# Tuning a minibinder against a DUF1311 domain-containing protein

The target was a DUF1311 domain-containing protein from Sphingomonadales.

Target sequence: MMLLSAIMPVAFMASGSAGVIKPDCTAPVTQTDMTICAVQDFNEADRLLNAQWKITAAHMKAIDEMAKEDDGDPTYFQALLNAQRAWLQYRDSHCMTVGFYARGGSMQPMLVALCRAELTQERTKQIKALTEQ

Starting binder: MAEKYIEEYKRAMAEGDFEKALNALILLARAIRSSPEEDQERYYEKLWEMVREWLIESRKARAQ

Co-folded model of the target and the binder:
């Protein structure tokens, strides 16, 4: 017994062969270029957050090795990890609502990317501060 | 409303405070949504030009 055919109607043909994928972000021209550049700004902010995360996580684990608490609360690292997971969900959900300021328009994805970059830069400062006296 | 955030953006850019300038761009987008519909297209076009400026100038500063 044959299942329904593997032939699917082509509902949409990609016609992106005319587009250049890598704009010059030192001089963006089109709205598409600016959106790509905003996404690059988020990716850089995310890279820097991940770098700072490694430092801050190691700091908290070192505290846990030296200060073994038995009070029923999470360890320093576990509390940090819980906060980071909650923050990630907040960032992406909140930035979706920021994108809604231009809902349905070409600016929507650009606003999302800029929002994610801003919040990610602020988070990096916050977790860096946890390592400072 | 919109004019407030345009002025905040200009001050932040003049100070080289690109994080503050970025925040002003996002708040401007919120203000544009609250504007009369007939004005929103013109405001979004202005916002696109400010974003272009921000992308160019912030990247110049990072290259230093």
């Amino acid at each position: 017994m044959m299942l329904l055919s593997a032939i699917m109607p082509v509902a949409f043909m990609a016609s992106g062969s005319a587009g250049v994928i890598k704009p010059d972000c030192t001089a963006p021209v089109t709205q598409t270029d600016m959106t790509i550049c905003a996404v690059q700004d988020f990716n850089e902010a995310d890279r820097l957050l991940n770098a700072q995360w490694k430092i801050t996580a190691a700091h908290m684990k070192a505290i846990d090795e030296m200060a073994k608490e038995d009070d029923g609360d999470p360890t320093y690292f576990q509390a940090l990890l819980n906060a980071q997971r909650a923050w990630l969900q907040y960032r992406d959900s909140h930035c979706m609502t920021v994108g809604f300021y231009a809902r349905g328009g070409s600016m929507q994805p650009m606003l999302v990317a800029l929002c994610r970059a801003e919040l990610t830069q602020e988070r990096t400062k916050q977790i860096k501060a946890l390592t400072e006296q | 409303m919109a004019e407030k955030y345009i002025e905040e953006y200009k001050r932040a850019m003049a100070e080289g405070d690109f994080e503050k300038a970025l925040n002003a761009l996002i708040l401007l987008a919120r203000a544009i949504r609250s504007s009369p519909e007939e004005d929103q297209e013109r405001y979004y076009e202005k916002l696109w030009e400010m974003v272009r400026e921000w992308l160019i100038e912030s990247r110049k500063a990072r290259a230093q």

All structures and outcomes here were predicted computationally and have not been tested experimentally.

## Round 1: V51→G

The binder mutation V51→G decreased predicted affinity, so the starting design remained the running best. In helix 3, V51 had rested against target M110, whereas glycine only grazed target M34. Removing the side chain probably cost hydrophobic packing, and glycine also tends to destabilize helices.

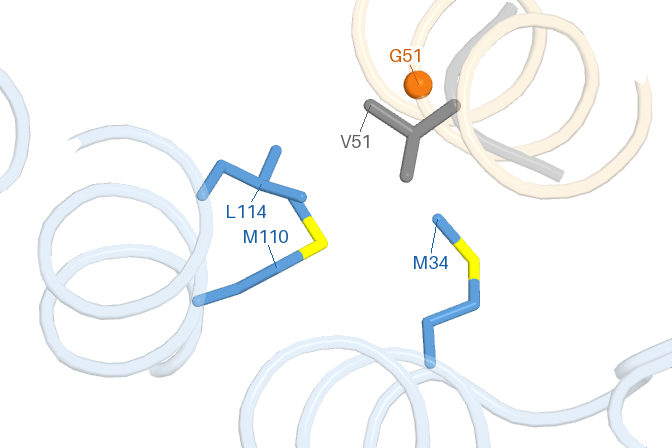
V51→G near target M34, M110 and L114, with the old side chain gray, the new one orange and target residues blue. In every panel, a dashed line is a polar contact in that particular model; the text goes by what most predictions agree on, which may be fewer bonds.

## Round 2: I26→F

With I26→F, the design ranked higher and became the running best. Isoleucine, in helix 2, had touched target V98 and C115. Phenylalanine kept both and also reached L111 and L114, suggesting that its larger ring filled this hydrophobic patch more completely.

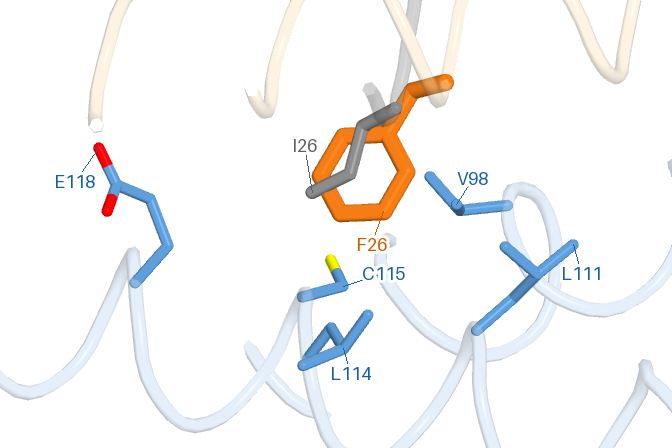
I26→F among target V98, L111, L114 and C115.

## Round 3: W48→Y/R52→Q

Predicted affinity fell with W48→Y/R52→Q, and the pair was dropped. In helix 3, tyrosine retained tryptophan's contacts with target Q31 and M34 but lost M107 and M110. Glutamine preserved arginine's hydrogen bond to the target P28 backbone and its contact with M34. The smaller ring was a plausible cause, although neither mutation was tested alone.

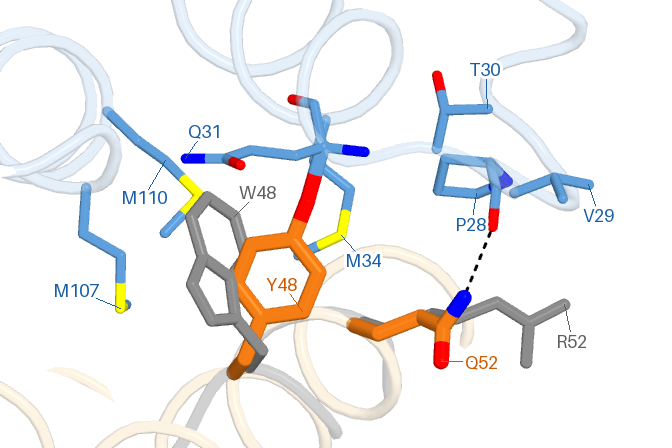
W48→Y/R52→Q beside target P28, Q31, M34, M107 and M110.

## Round 4: F26→L/W48→Y

The F26→L/W48→Y variant ranked far below the running best. Leucine stayed against target L114 and C115 and met E118, but gave up V98 and L111. Tyrosine again fell short of target M110. Shrinking both aromatic side chains probably loosened the packing of both helices.

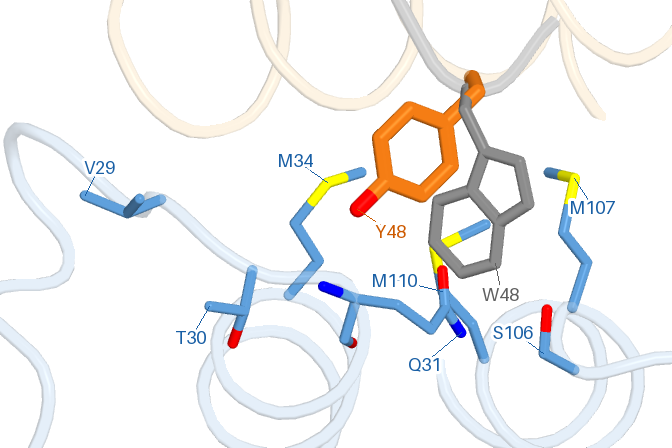
W48→Y near target Q31, M34, M107 and M110.

## Round 5: R52→V

R52→V sharply decreased predicted affinity and was not kept. Arginine had hydrogen-bonded to the target P28 backbone and lain against M34. Valine found no lasting partner, and the binder shifted on the target. A short side chain without a hydrogen-bond donor apparently could not hold this target loop.

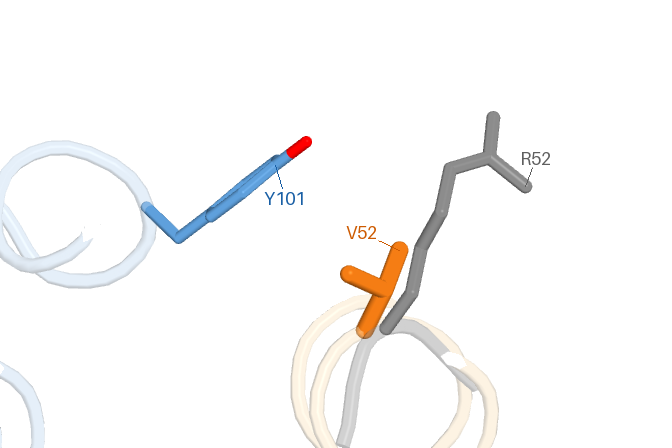
R52→V with target Y101, the old binder overlaid on the new pose.

## Round 6: E19→K/R59→M

Combining E19→K/R59→M gave a much lower rank, leaving the running best unchanged. Binder E19, in helix 2, had sat near the like charges of target E118 and E122. Binder R59, in helix 3, had touched target C25, hydrogen-bonded to the C37 backbone and formed a salt bridge with D41. Neither replacement held a contact, and the binder docked differently, which obscured each mutation's share of the loss.

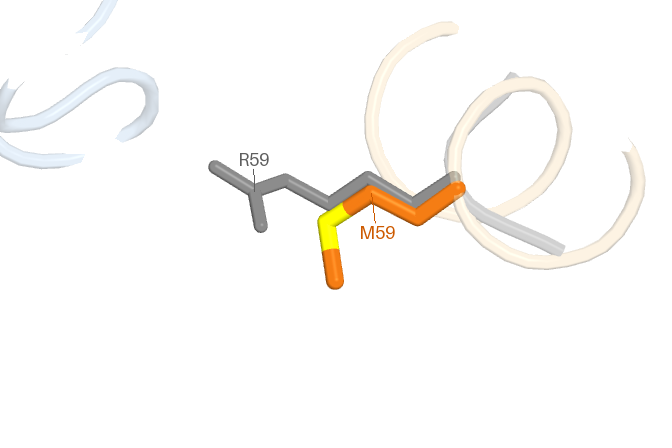
R59→M, with the old binder overlaid on the new pose.

## Round 7: F26→I/R30→M

F26→I/R30→M lowered predicted affinity and was set aside. Isoleucine lost the ring's contacts with target L111 and L114, while methionine, one helical turn along, leaned on target Y101 as arginine had. Given round 2, losing phenylalanine could account for the decrease, though methionine's effect remained unknown.

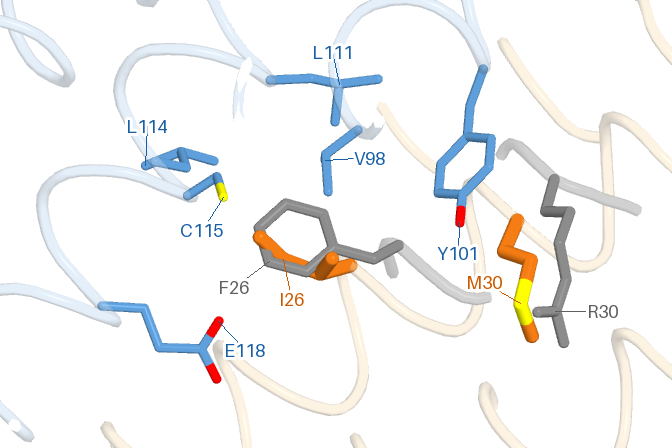
F26→I/R30→M beside target V98, Y101, L111 and L114.

## Round 8: E19→S/R30→L

The rank hardly moved with E19→S/R30→L, so the running best stood. Serine replaced a negative charge near target E118 and E122 with a hydrogen bond to E118, and leucine maintained the contact with target Y101. Either both changes mattered little, or relief of repulsion was offset by a cost at binder position 30.

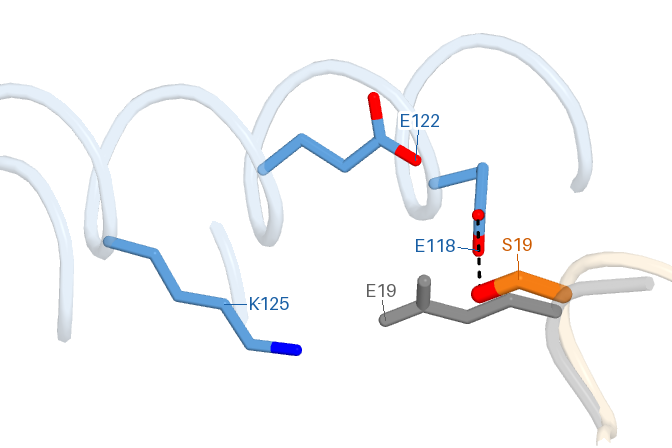
E19→S near target E118, E122 and K125.

## Round 9: R30→W

On its own, R30→W ranked lower, and arginine was retained. Both side chains lay against target Y101, and binder R59 even gained a hydrogen bond to target Q40. The contacts did not explain the decrease.

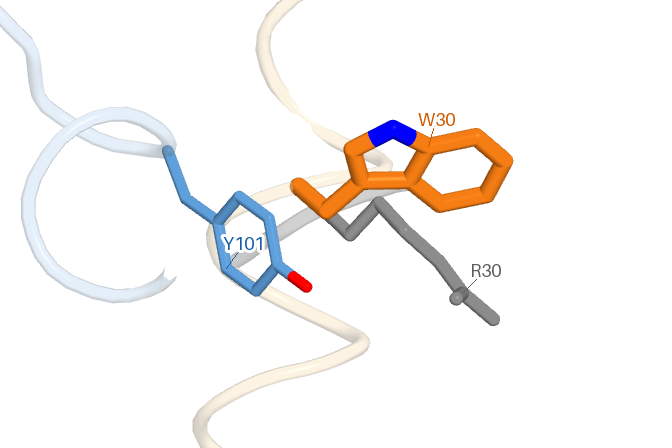
R30→W next to target Y101.

## Round 10: W48→P

Predicted affinity dropped steeply with W48→P, which was discarded. Proline still touched target Q31 and M107 but lost M34 and M110. It has little of tryptophan's broad surface and lacks the backbone NH used in helical hydrogen bonds, so both the packing and helix 3 may have suffered.

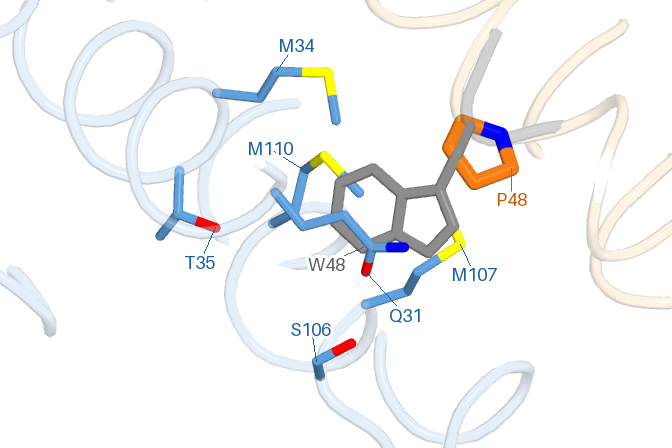
W48→P among target Q31, M34, M107 and M110.

## Round 11: R30→Y/R62→A

The R30→Y/R62→A design ranked lower and went no further. Tyrosine kept the contact with target Y101, while alanine, near the end of helix 3, removed a salt bridge to target D41. That loss may have mattered, but an aromatic at binder position 30 had also ranked lower in round 9, so either mutation could have contributed.

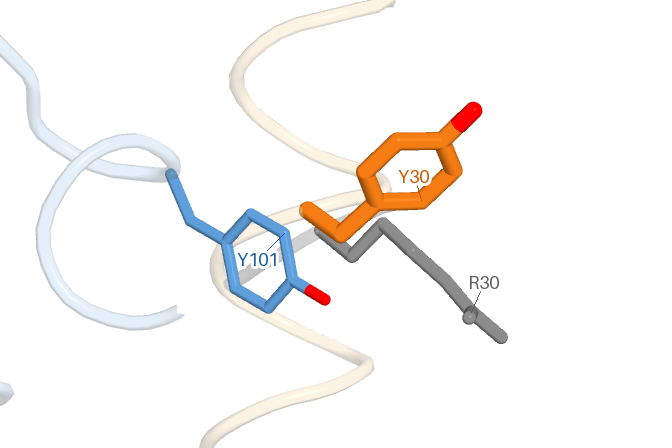
R30→Y next to target Y101.

## Round 12: L55→E

L55→E brought a large decrease in predicted affinity, so leucine stayed. In helix 3, it had nestled against target M34. With glutamate, the binder adopted another pose in which this residue met target A102. The cost of burying a charge against a nonpolar surface probably disfavored the original arrangement.

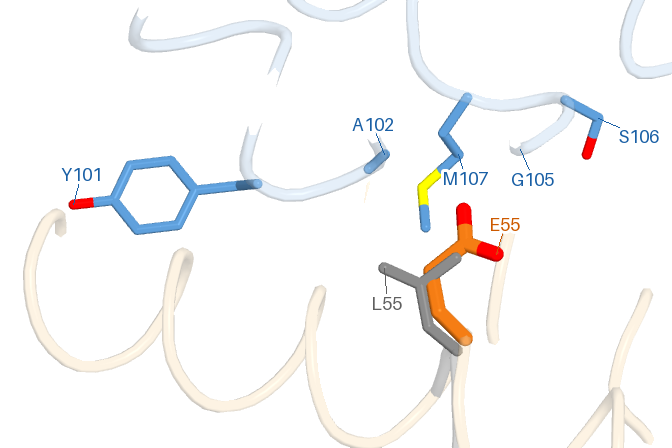
L55→E near target Y101, A102 and M107, the old binder overlaid on the new pose.

## Round 13: E19→S/Y44→E

E19→S/Y44→E increased predicted affinity, and both mutations joined F26 in the running best. Serine again exchanged a like-charge encounter for a hydrogen bond to target E118. In helix 3, glutamate gave up tyrosine's hydrogen bond to the target Y101 backbone and lay against M107. Binder A29, R33 and V51 also gained contacts with target L111, A102 and M34, respectively. Reduced repulsion and closer seating may both have helped, but serine had a different partner mutation in round 8, so neither change could be credited alone.

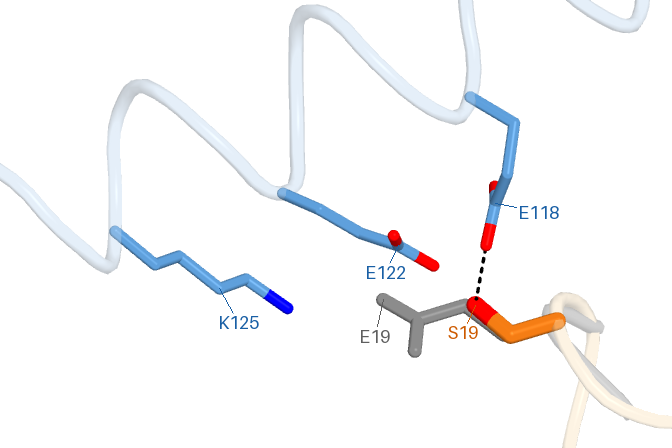
E19→S beside target E118, E122 and K125.

## Round 14: R33→E

R33→E left predicted affinity about the same and was not adopted. In helix 2, arginine had touched target A102 and hydrogen-bonded to the R103 backbone, whereas glutamate made no persistent contact. Those interactions seemingly contributed little.

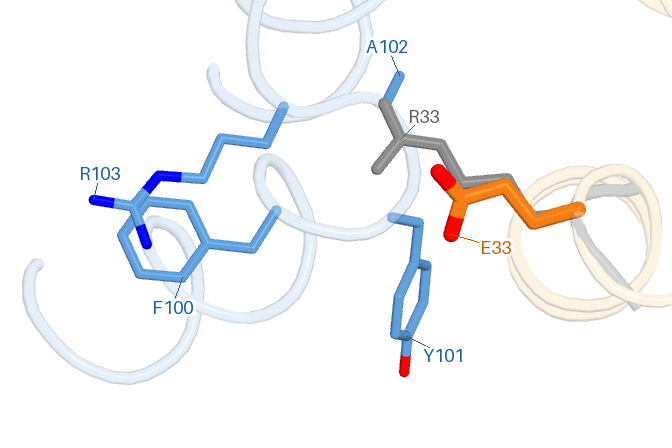
R33→E near target Y101, A102 and R103.

## Round 15: L22→K/R59→N

With L22→K/R59→N, the design ranked about level with the running best and did not replace it. In helix 2, lysine preserved leucine's contacts with target L114 and E118, adding a hydrogen bond to the L114 backbone and a salt bridge to E118. Asparagine lost arginine's links to target C37 and D41 but hydrogen-bonded to the C25 backbone. Gains and losses may have canceled, or each may have been small.

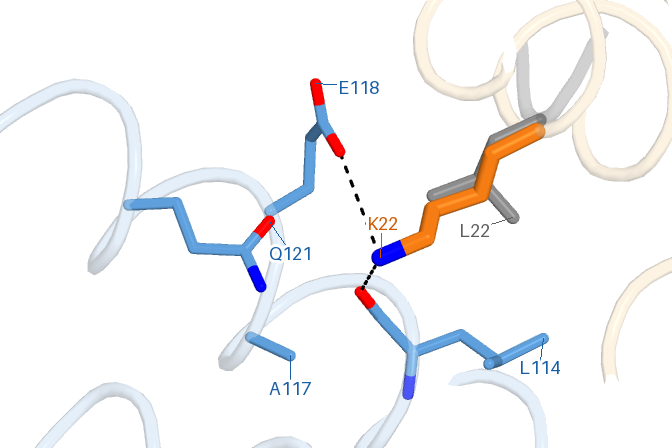
L22→K beside target L114, E118 and Q121.

## Round 16: R59→K

Predicted affinity held roughly steady after R59→K, and the running best kept its arginine. Lysine touched target C25 and T26 without the C37 hydrogen bond or D41 salt bridge. As in round 15, those polar links appeared dispensable, which cautioned against blaming round 6 on their loss alone.

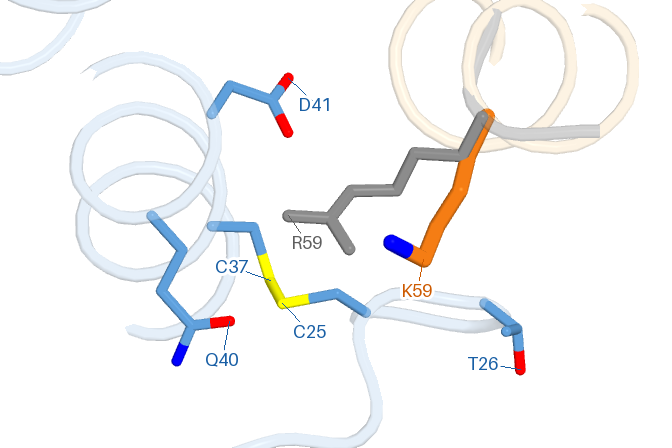
R59→K near target C25, T26, C37 and D41.

## Round 17: R52→W/R62→E

R52→W/R62→E ranked far lower and was rejected. Tryptophan retained arginine's contacts with target P28 and M34, including the backbone hydrogen bond. Glutamate lost the salt bridge to target D41, and binder R33 and E44 lost contacts too. Charge reversal near D41, the bulky ring, or both could have been responsible.

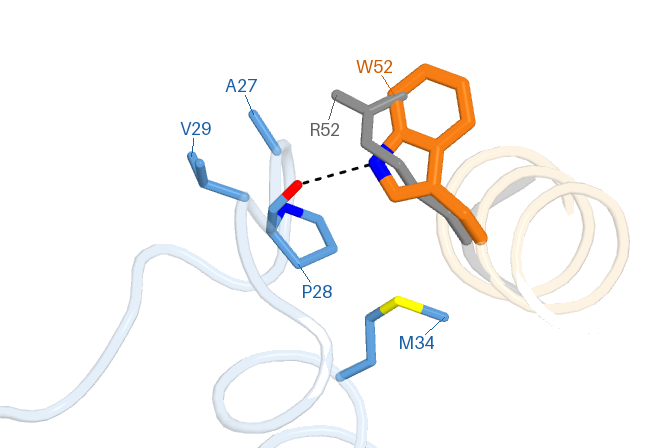
R52→W beside target A27, P28, V29 and M34.

## Round 18: R33→K

R33→K made little difference to the rank and was not carried forward. Lysine only brushed target Y101, losing arginine's contacts with A102 and R103. Together with round 14, this suggested a position tolerant of either charge.

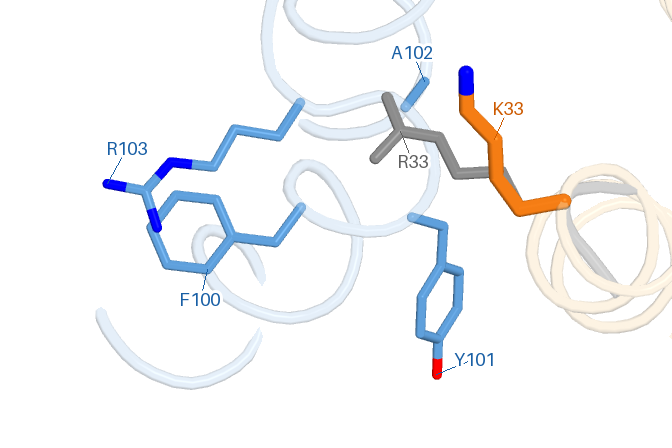
R33→K near target Y101, A102 and R103.

## The overall best design

The best design came from round 13. It carried E19→S/I26→F/Y44→E and ranked far higher than the start, with a confidently predicted interface.

Final binder: MAEKYIEEYKRAMAEGDFSKALNALFLLARAIRSSPEEDQERYEEKLWEMVREWLIESRKARAQ

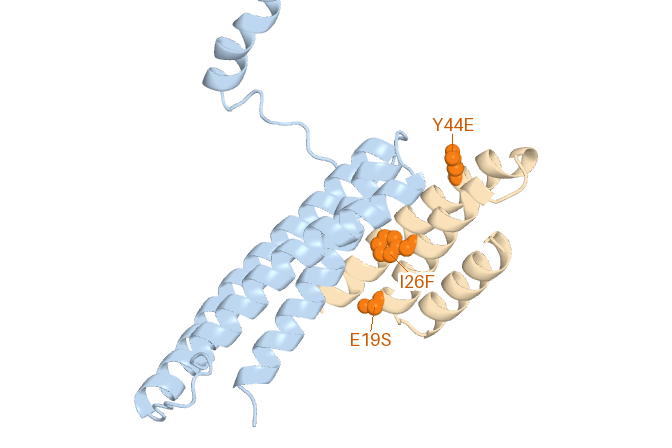
The final complex, with the target pale blue, the binder pale orange and the side chains changed by E19→S/I26→F/Y44→E as orange spheres.

## What the predictions favored

The predictions favored a hydrophobic core built around large aromatic side chains: binder F26 against target V98, L111, L114 and C115, and binder W48 across target M34, M107 and M110. Nonpolar binder residues V51 and L55 completed this surface. Smaller side chains at 26 or 48, glycine or proline in helix 3, and a negative charge at 55 all appeared in lower-ranked designs.

Beside the core, binder position 52 favored arginine, which could reach the target P28 backbone, and every variant replacing it ranked lower. Keeping binder R62 opposite target D41 also looked preferable, as did small, neutral S19 near the target's acidic E118 and E122 when combined with binder E44. The evidence for 19, 44 and 62 came only from paired mutations.

Other binder positions allowed more freedom: 33 accepted either charge, 59 accepted lysine, and K22 was tolerated together with N59. At position 30, the predictions favored keeping arginine and avoiding aromatic replacements, despite the neighboring ring of target Y101.